# Side chains at the interface of a minibinder and a phage protein

The binder covered a surface where helices met an exposed strand edge on an HK97 gp10 family phage protein from Lachnospiraceae. All structures and binding outcomes here came from computation, and none was measured.

Target: MATDYSQLIELRDKLEALSKGKSSRFCDECVKELAARVLSKTIRRTPVGDYSNAYDVEDDGENKFLVMSDKMGGTLRKGWTTTPVSIRGTNHNIDVINQVPYASYVEYGHRQEPGRYVPAIDKKLKKSWVRGQFMLTDSAKEISRKAPQIVQAKLDKFLQEELK

Starting binder, 77 residues: MTKELRRRRVTNGDSEIEEHLLAMIDNGLTLIIVVSIEITPPDPDDPDANVTLRFQVTIYDDEDEFEAVIEDFRRRR

The two are predicted to dock like this:
């Protein structure tokens, strides 16, 4: 029995369409999946109790620091969202963002109001440093490590649907 | 099958891009894509900025196009 060249040509054409960006839906699904996983992990890592109030960013001429506001604030956790997928040529992009004004200070670390008086050394401590929470950074690193497996799983599903 | 051919971290000041160069191989097809993950701190000089913390995922299917992006990223100010 001779090999049927029409079946091989059809497979080639489907694979070429996938490789030439007619797979735009696949790329969209990939960026959505990666962003959704980062978003979910970031939300779960975002502190609730320590940052439930609004914070102001103050500048004393030397350092910027956070000062707890008397006002009820938006929850830092509720500030996480994604943009829609943006497509420019063959590039597919999605952002995970937080627009809460102090979000970056919580992420990377920040100074707070001047520290307490310490009688033992008869000095007032300088503004205390609060270690960064790295909610987004750590989540991104976790998903980054899994990105090949995540993309592979979606590719397998996509090809199964397109080739059968 | 997806293989990670390269992982690269590029920094410029406080901003960072992590690159994943992936090769996808299935039924004789090889598709090379770059998953770019960028974390950018807020711009302190933009008083109208609506974004204070951003994680960006971009897929490129052209490695040379992405290298141009990396070169531009290294020159950002």
């Amino acid at each position: 029995m001779a090999t049927d060249y029409s079946q091989l040509i059809e497979l080639r054409d489907k694979l070429e369409a996938l490789s030439k960006g007619k797979s735009s839906r696949f790329c969209d699904e990939c960026v959505k999946e990666l962003a959704a996983r980062v978003l979910s992990k970031t939300i779960r890592r975002t502190p609730v109790g320590d940052y439930s109030n609004a914070y102001d960013v103050e500048d004393d001429g030397e350092n910027k620091f956070l000062v707890m506001s008397d006002k009820m604030g938006g929850t830092l956790r509720k500030g996480w969202t994604t943009t829609p997928v943006s497509i420019r040529g063959t590039n597919h992009n999605i952002d995970v963002i937080n627009q809460v004004p102090y979000a970056s200070y919580v992420e990377y670390g920040h100074r707070q109001e001047p520290g307490r008086y310490v009688p033992a050394i008869d000095k007032k401590l300088k503004k205390s440093w609060v270690r960064g929470q790295f909610m987004l950074t750590d989540s991104a690193k976790e998903i980054s490590r899994k990105a090949p497996q995540i993309v592979q799983a979606k590719l397998d599903k996509f090809l199964q649907e397109e080739l059968k | 099958m997806t293989k990670e051919l390269r992982r690269r971290r590029v920094t410029n000041g406080d901003s960072e891009i992590e690159e994943h160069l992936l090769a996808m191989i299935d039924n004789g097809l090889t598709l090379i894509i770059v998953v770019s993950i960028e974390i950018t701190p807020p711009d302190p000089d933009d008083p109208d900025a609506n974004v204070t913390l951003r994680f960006q995922v971009t897929i490129y299917d052209d490695e040379d196009e992405f290298e141009a992006v990396i070169e531009d990223f290294r020159r950002r100010r």

Initially, the binder's fourth strand paired with the target's strand from H92 to N98, while its other strands reached the helix running from T137 to L155. Below, edited residues belong to the binder, and the residues they touched belong to the target.

## Trial 1: R7→N and L31→A

Neither R7, in the first strand, nor L31, in the third, touched the target steadily. With both edits, predicted affinity declined from the starting design. The complex could not be placed reliably, so contacts offered no explanation, and neither edit could be blamed alone.

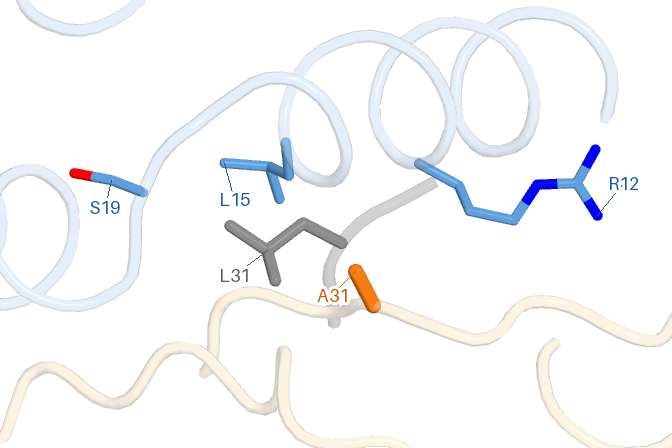
L31→A near target R12, L15 and S19, with the old side chain gray, the new one orange and target residues blue. Here and below, any dashes link polar atoms that lie close in one sampled model; the text counts only contacts that most of the models share.

## Trial 2: R54→N

R54, in the fourth strand, rested on D95 and I97 and formed a salt bridge with D95. Relative to the starting design, computed affinity was neither raised nor lowered. Asparagine only grazed I94 and D95, suggesting that the salt bridge contributed little.

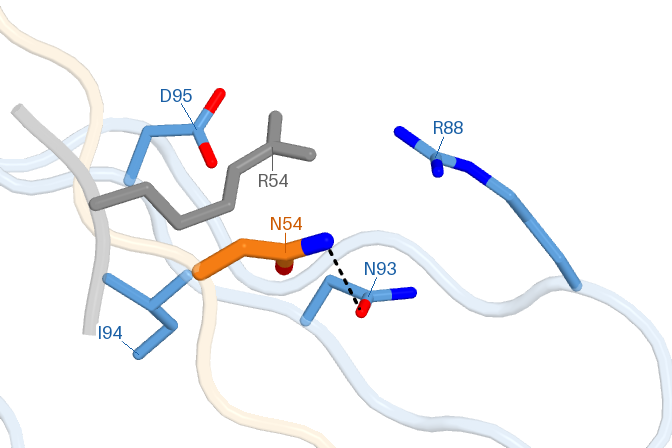
R54→N with target N93, I94 and D95, the old binder overlaid on the new pose.

## Trial 3: E65→R

E65, in the binder's helix, brushed T90. The modelled interaction roughly kept its strength. Arginine found no lasting partner, although the binder shifted and its F66 met target K22, S23 and F26. Charge here apparently mattered little.

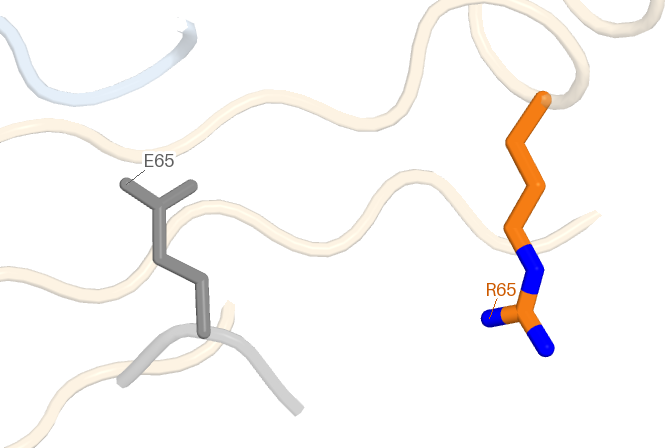
E65→R, the old binder overlaid on the new pose, with no target residue close enough to draw.

## Trial 4: P44→L

The loop residue P44 lightly touched K64. With leucine, the predicted association seemed to hold. The new side chain lay against Y105, a contact perhaps too peripheral to help.

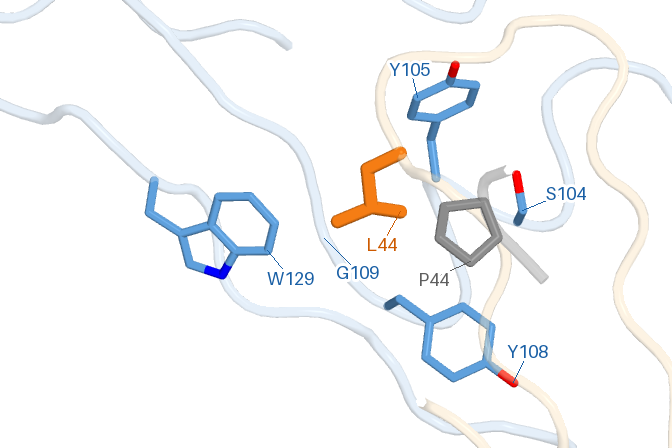
P44→L with target S104, Y105 and Y108, the old binder overlaid on the new pose.

## Trial 5: T58→H

T58, in the fourth strand, hydrogen-bonded to N93. With histidine in place, the binder about matched the starting design in predicted affinity. H58 packed against and hydrogen-bonded to both N91 and N93, but such exposed bonds may merely have replaced bonds to water. The starting design remained the best design so far.

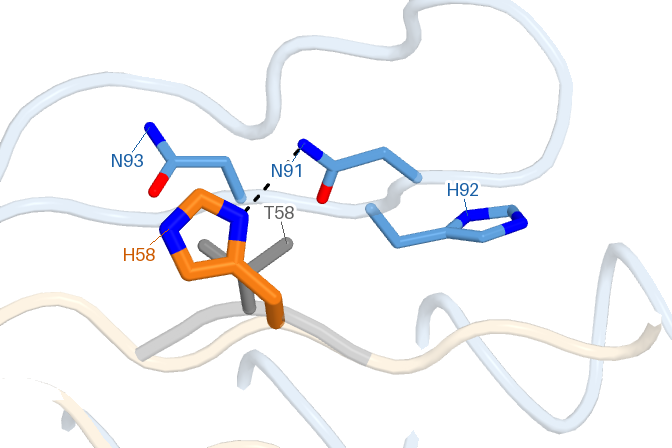
T58→H beside target N91, H92 and N93.

## Trial 6: T58→S

The same threonine, bonded to N93, became serine. The prediction was a gain of affinity, and the edit was carried forward. S58 lay against T90 and hydrogen-bonded to its backbone and to N91, while binder H20 gained a bond to the backbone of target S144. A smaller polar side chain may have let the strand's end settle more comfortably than threonine or histidine did.

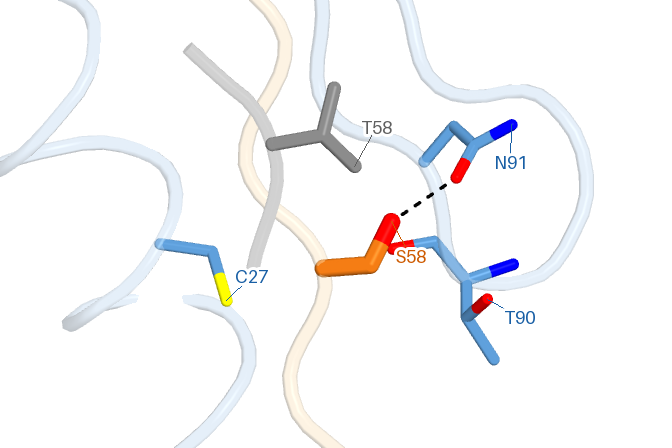
T58→S with target C27, T90 and N91, the old binder overlaid on the new pose.

## Trial 7: L22→W

L22, in the second strand, sat on P148 and V151. Predicted affinity declined from the best design so far. Tryptophan kept both partners and added A147, but the binder shifted and its E18 lost a hydrogen bond to target S144. The large ring probably crowded the helix face.

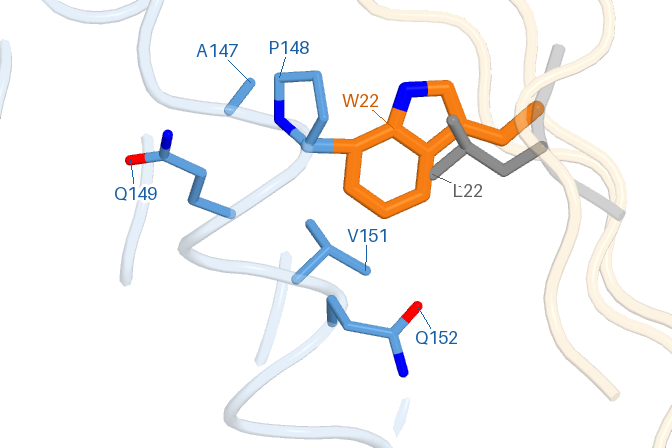
L22→W against target A147, P148 and V151.

## Trial 8: F55→L

In the best design so far, the fourth strand lay two residues along the target's strand from where it had started. Its F55 paired with the backbone of I94 and packed among V31, L34, A35, V38 and I94. Leucine left computed affinity about unchanged and was not adopted. It kept the backbone pairing and the packing on L34 and A35, which apparently sufficed in this design.

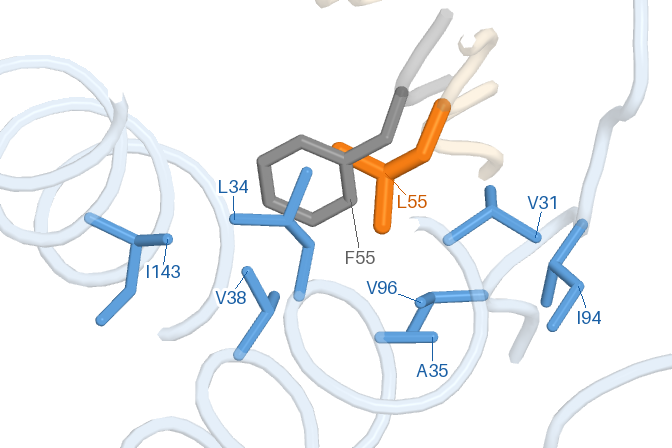
F55→L among target V31, L34, A35, V38 and I94.

## Trial 9: L53→K

L53, also in the fourth strand, touched V38, V96, L136 and A140 and paired with the backbone of V96. The modelled interaction lost strength against the best design so far. Lysine preserved the pairing but packed only against L136 and A140. Its charge was probably costly in such nonpolar surroundings.

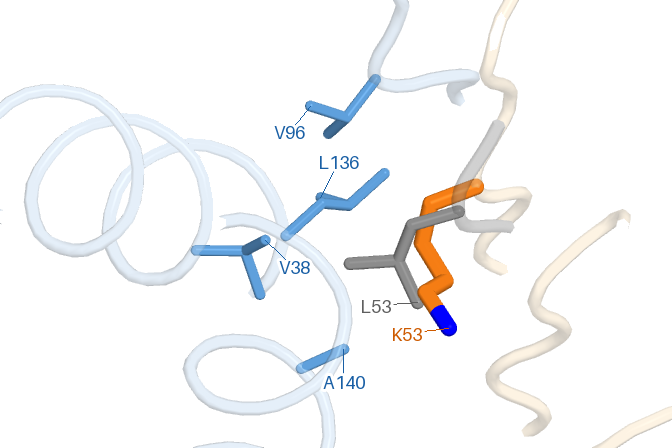
L53→K among target V38, V96, L136 and A140.

## Trial 10: I33→V and I39→L

In the third strand, I33 touched V151, and I39 touched T137 and A140. With both edits, the predicted association improved greatly, and both were carried forward. V33 met F26 and L155, and L39 met L136 and T137. Binder N50 also gained hydrogen bonds to the target backbone at V100 and S104. The reshaped hydrophobic face may have seated the sheet better, though neither edit was tested alone.

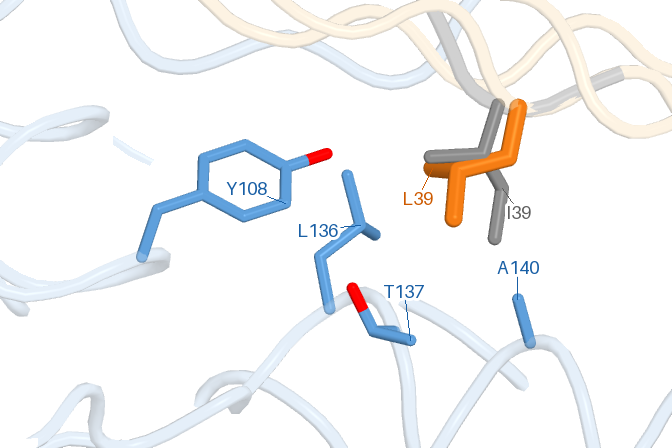
I39→L near target Y108, L136, T137 and A140.

## Trial 11: L5→I

L5, in the first strand, had no stable target contact. With isoleucine in place, the binder outperformed the best design so far in predicted affinity, and the edit was kept. I5 had no stable contact either, although binder T2 gained a hydrogen bond to target Q152. Isoleucine favors strands and may have steadied this one, but its contacts did not explain the gain.

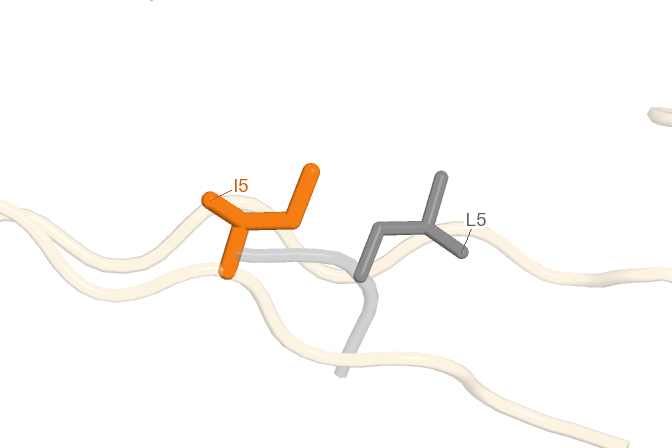
L5→I, with no target residue close enough to draw.

## Trial 12: F55→L

F55 now reached I143 as well as V31, L34, A35, V38 and I94. The prediction for leucine was a large loss of affinity. L55 again kept its backbone pairing but packed only on L34 and A35. Since the same edit had been tolerated in trial 8, the intervening changes may have made the fit more dependent on a filled pocket.

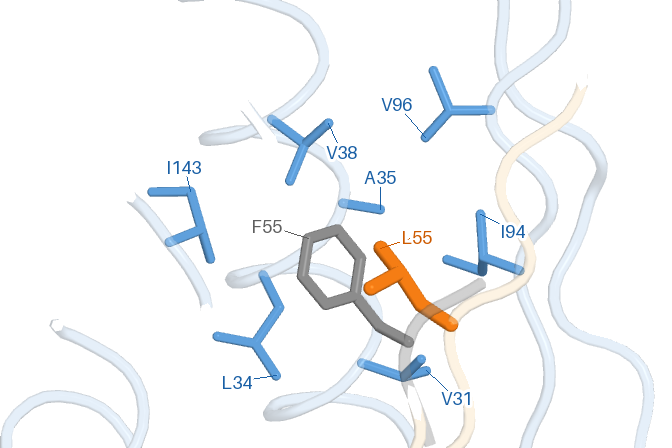
F55→L among target L34, A35, V38 and I143.

## Trial 13: I25→F

I25, in the second strand, made no persistent target contact. Predicted affinity fell far below that of the best design so far. Phenylalanine reached L159 and L163, while binder T2 and E4 lost contact with target Q152 and P148, respectively. Those losses had also accompanied trial 12, so they did not clearly explain this decline.

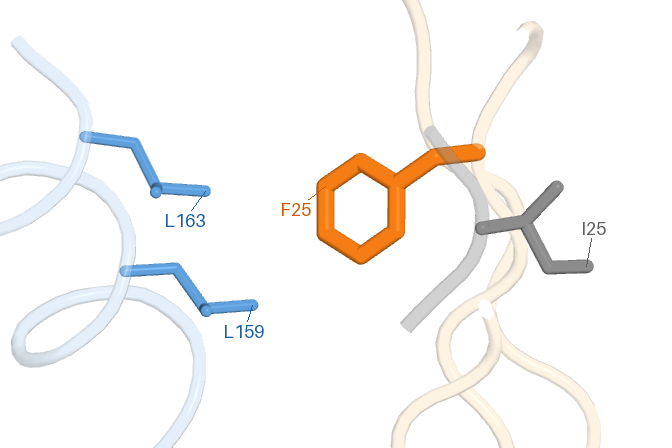
I25→F near target L159 and L163, the old binder overlaid on the new pose.

## Trial 14: N50→P

The loop residue N50 hydrogen-bonded to the backbone of N98, V100 and S104. Proline lowered computed affinity sharply. It rested on I97 and Q99 but made none of those bonds. Proline cannot donate a hydrogen bond and restricts the backbone, so the loop probably lost an anchor.

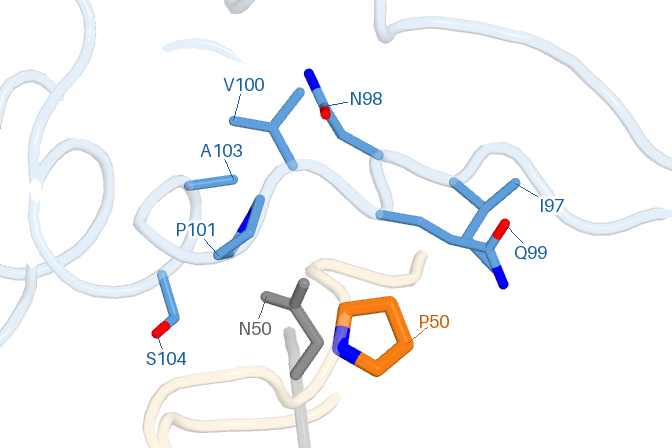
N50→P beside target I97, N98, Q99, V100 and S104.

## Trial 15: L31→K and F55→L

L31 now lay against L155 and L159, and F55 occupied its pocket between V31, V38 and I143. The modelled interaction lost much of its strength against the best design so far. K31 kept both partners, added F158 and formed a salt bridge with E162, while L55 packed only on L34 and A35. F55→L alone had caused a large predicted loss, so lysine's own effect remained uncertain.

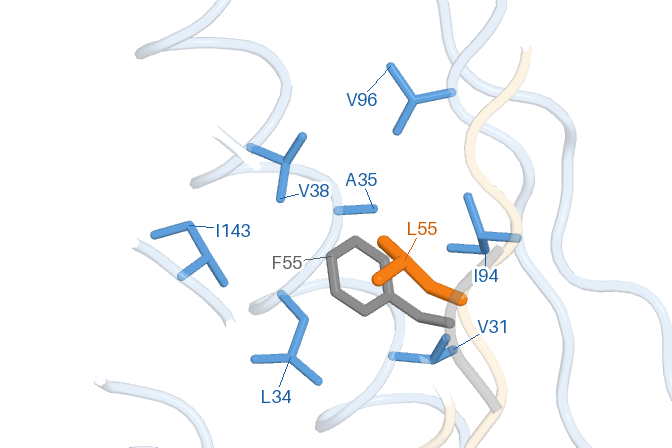
F55→L among target V31, L34, A35 and I143.

## Trial 16: F55→V

F55, in the same hydrophobic pocket, became valine. The predicted association deteriorated greatly. V55 retained the backbone pairing with I94 but packed only against V31 and L34. Like leucine in this background, it probably left too much of the pocket empty.

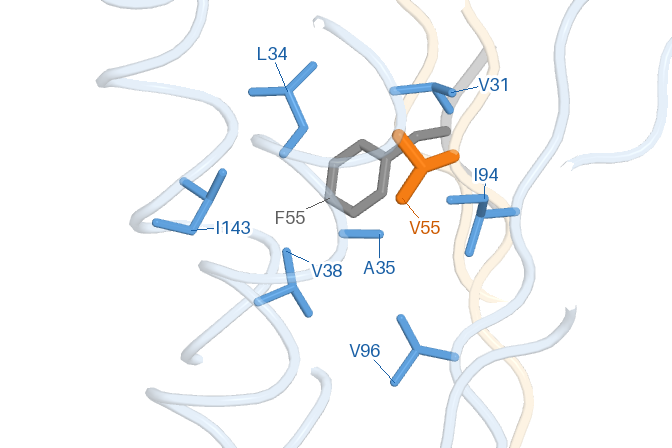
F55→V among target V31, L34, V38, I94 and I143.

## What this target wants from a binder

The best design overall came from trial 11 and carried L5→I, I33→V, I39→L and T58→S. It was predicted to bind far better than the start, with a confidently modelled interface.

Final binder: MTKEIRRRRVTNGDSEIEEHLLAMIDNGLTLIVVVSIELTPPDPDDPDANVTLRFQVSIYDDEDEFEAVIEDFRRRR

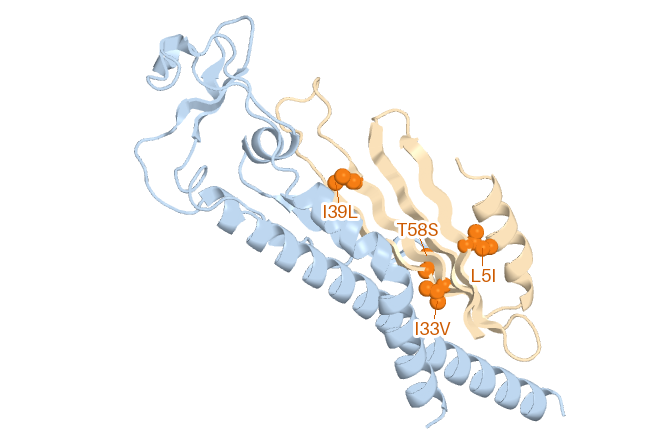
The whole final complex, with the target pale blue, the binder pale orange and side chains that differ from the start as orange spheres.

The predictions favored a binder strand that paired with target H92, I94 and V96 and pointed hydrophobic side chains toward the neighboring helices. On the binder, this meant leucine at 53 and, once the other edits were in place, phenylalanine at 55. Polar anchors flanked that core: N50 bonded to the target backbone, and a small serine at 58 met target T90 and N91.

Along the target's helices, the predictions favored moderately sized aliphatic side chains, namely binder L22 and the pair V33 and L39. Isoleucine at binder position 5 helped without steady contact. They disfavored lysine at 53, smaller side chains at 55 in the final design, proline at 50 and the aromatic replacements at 22 and 25. Added contacts alone did not reliably improve predicted binding.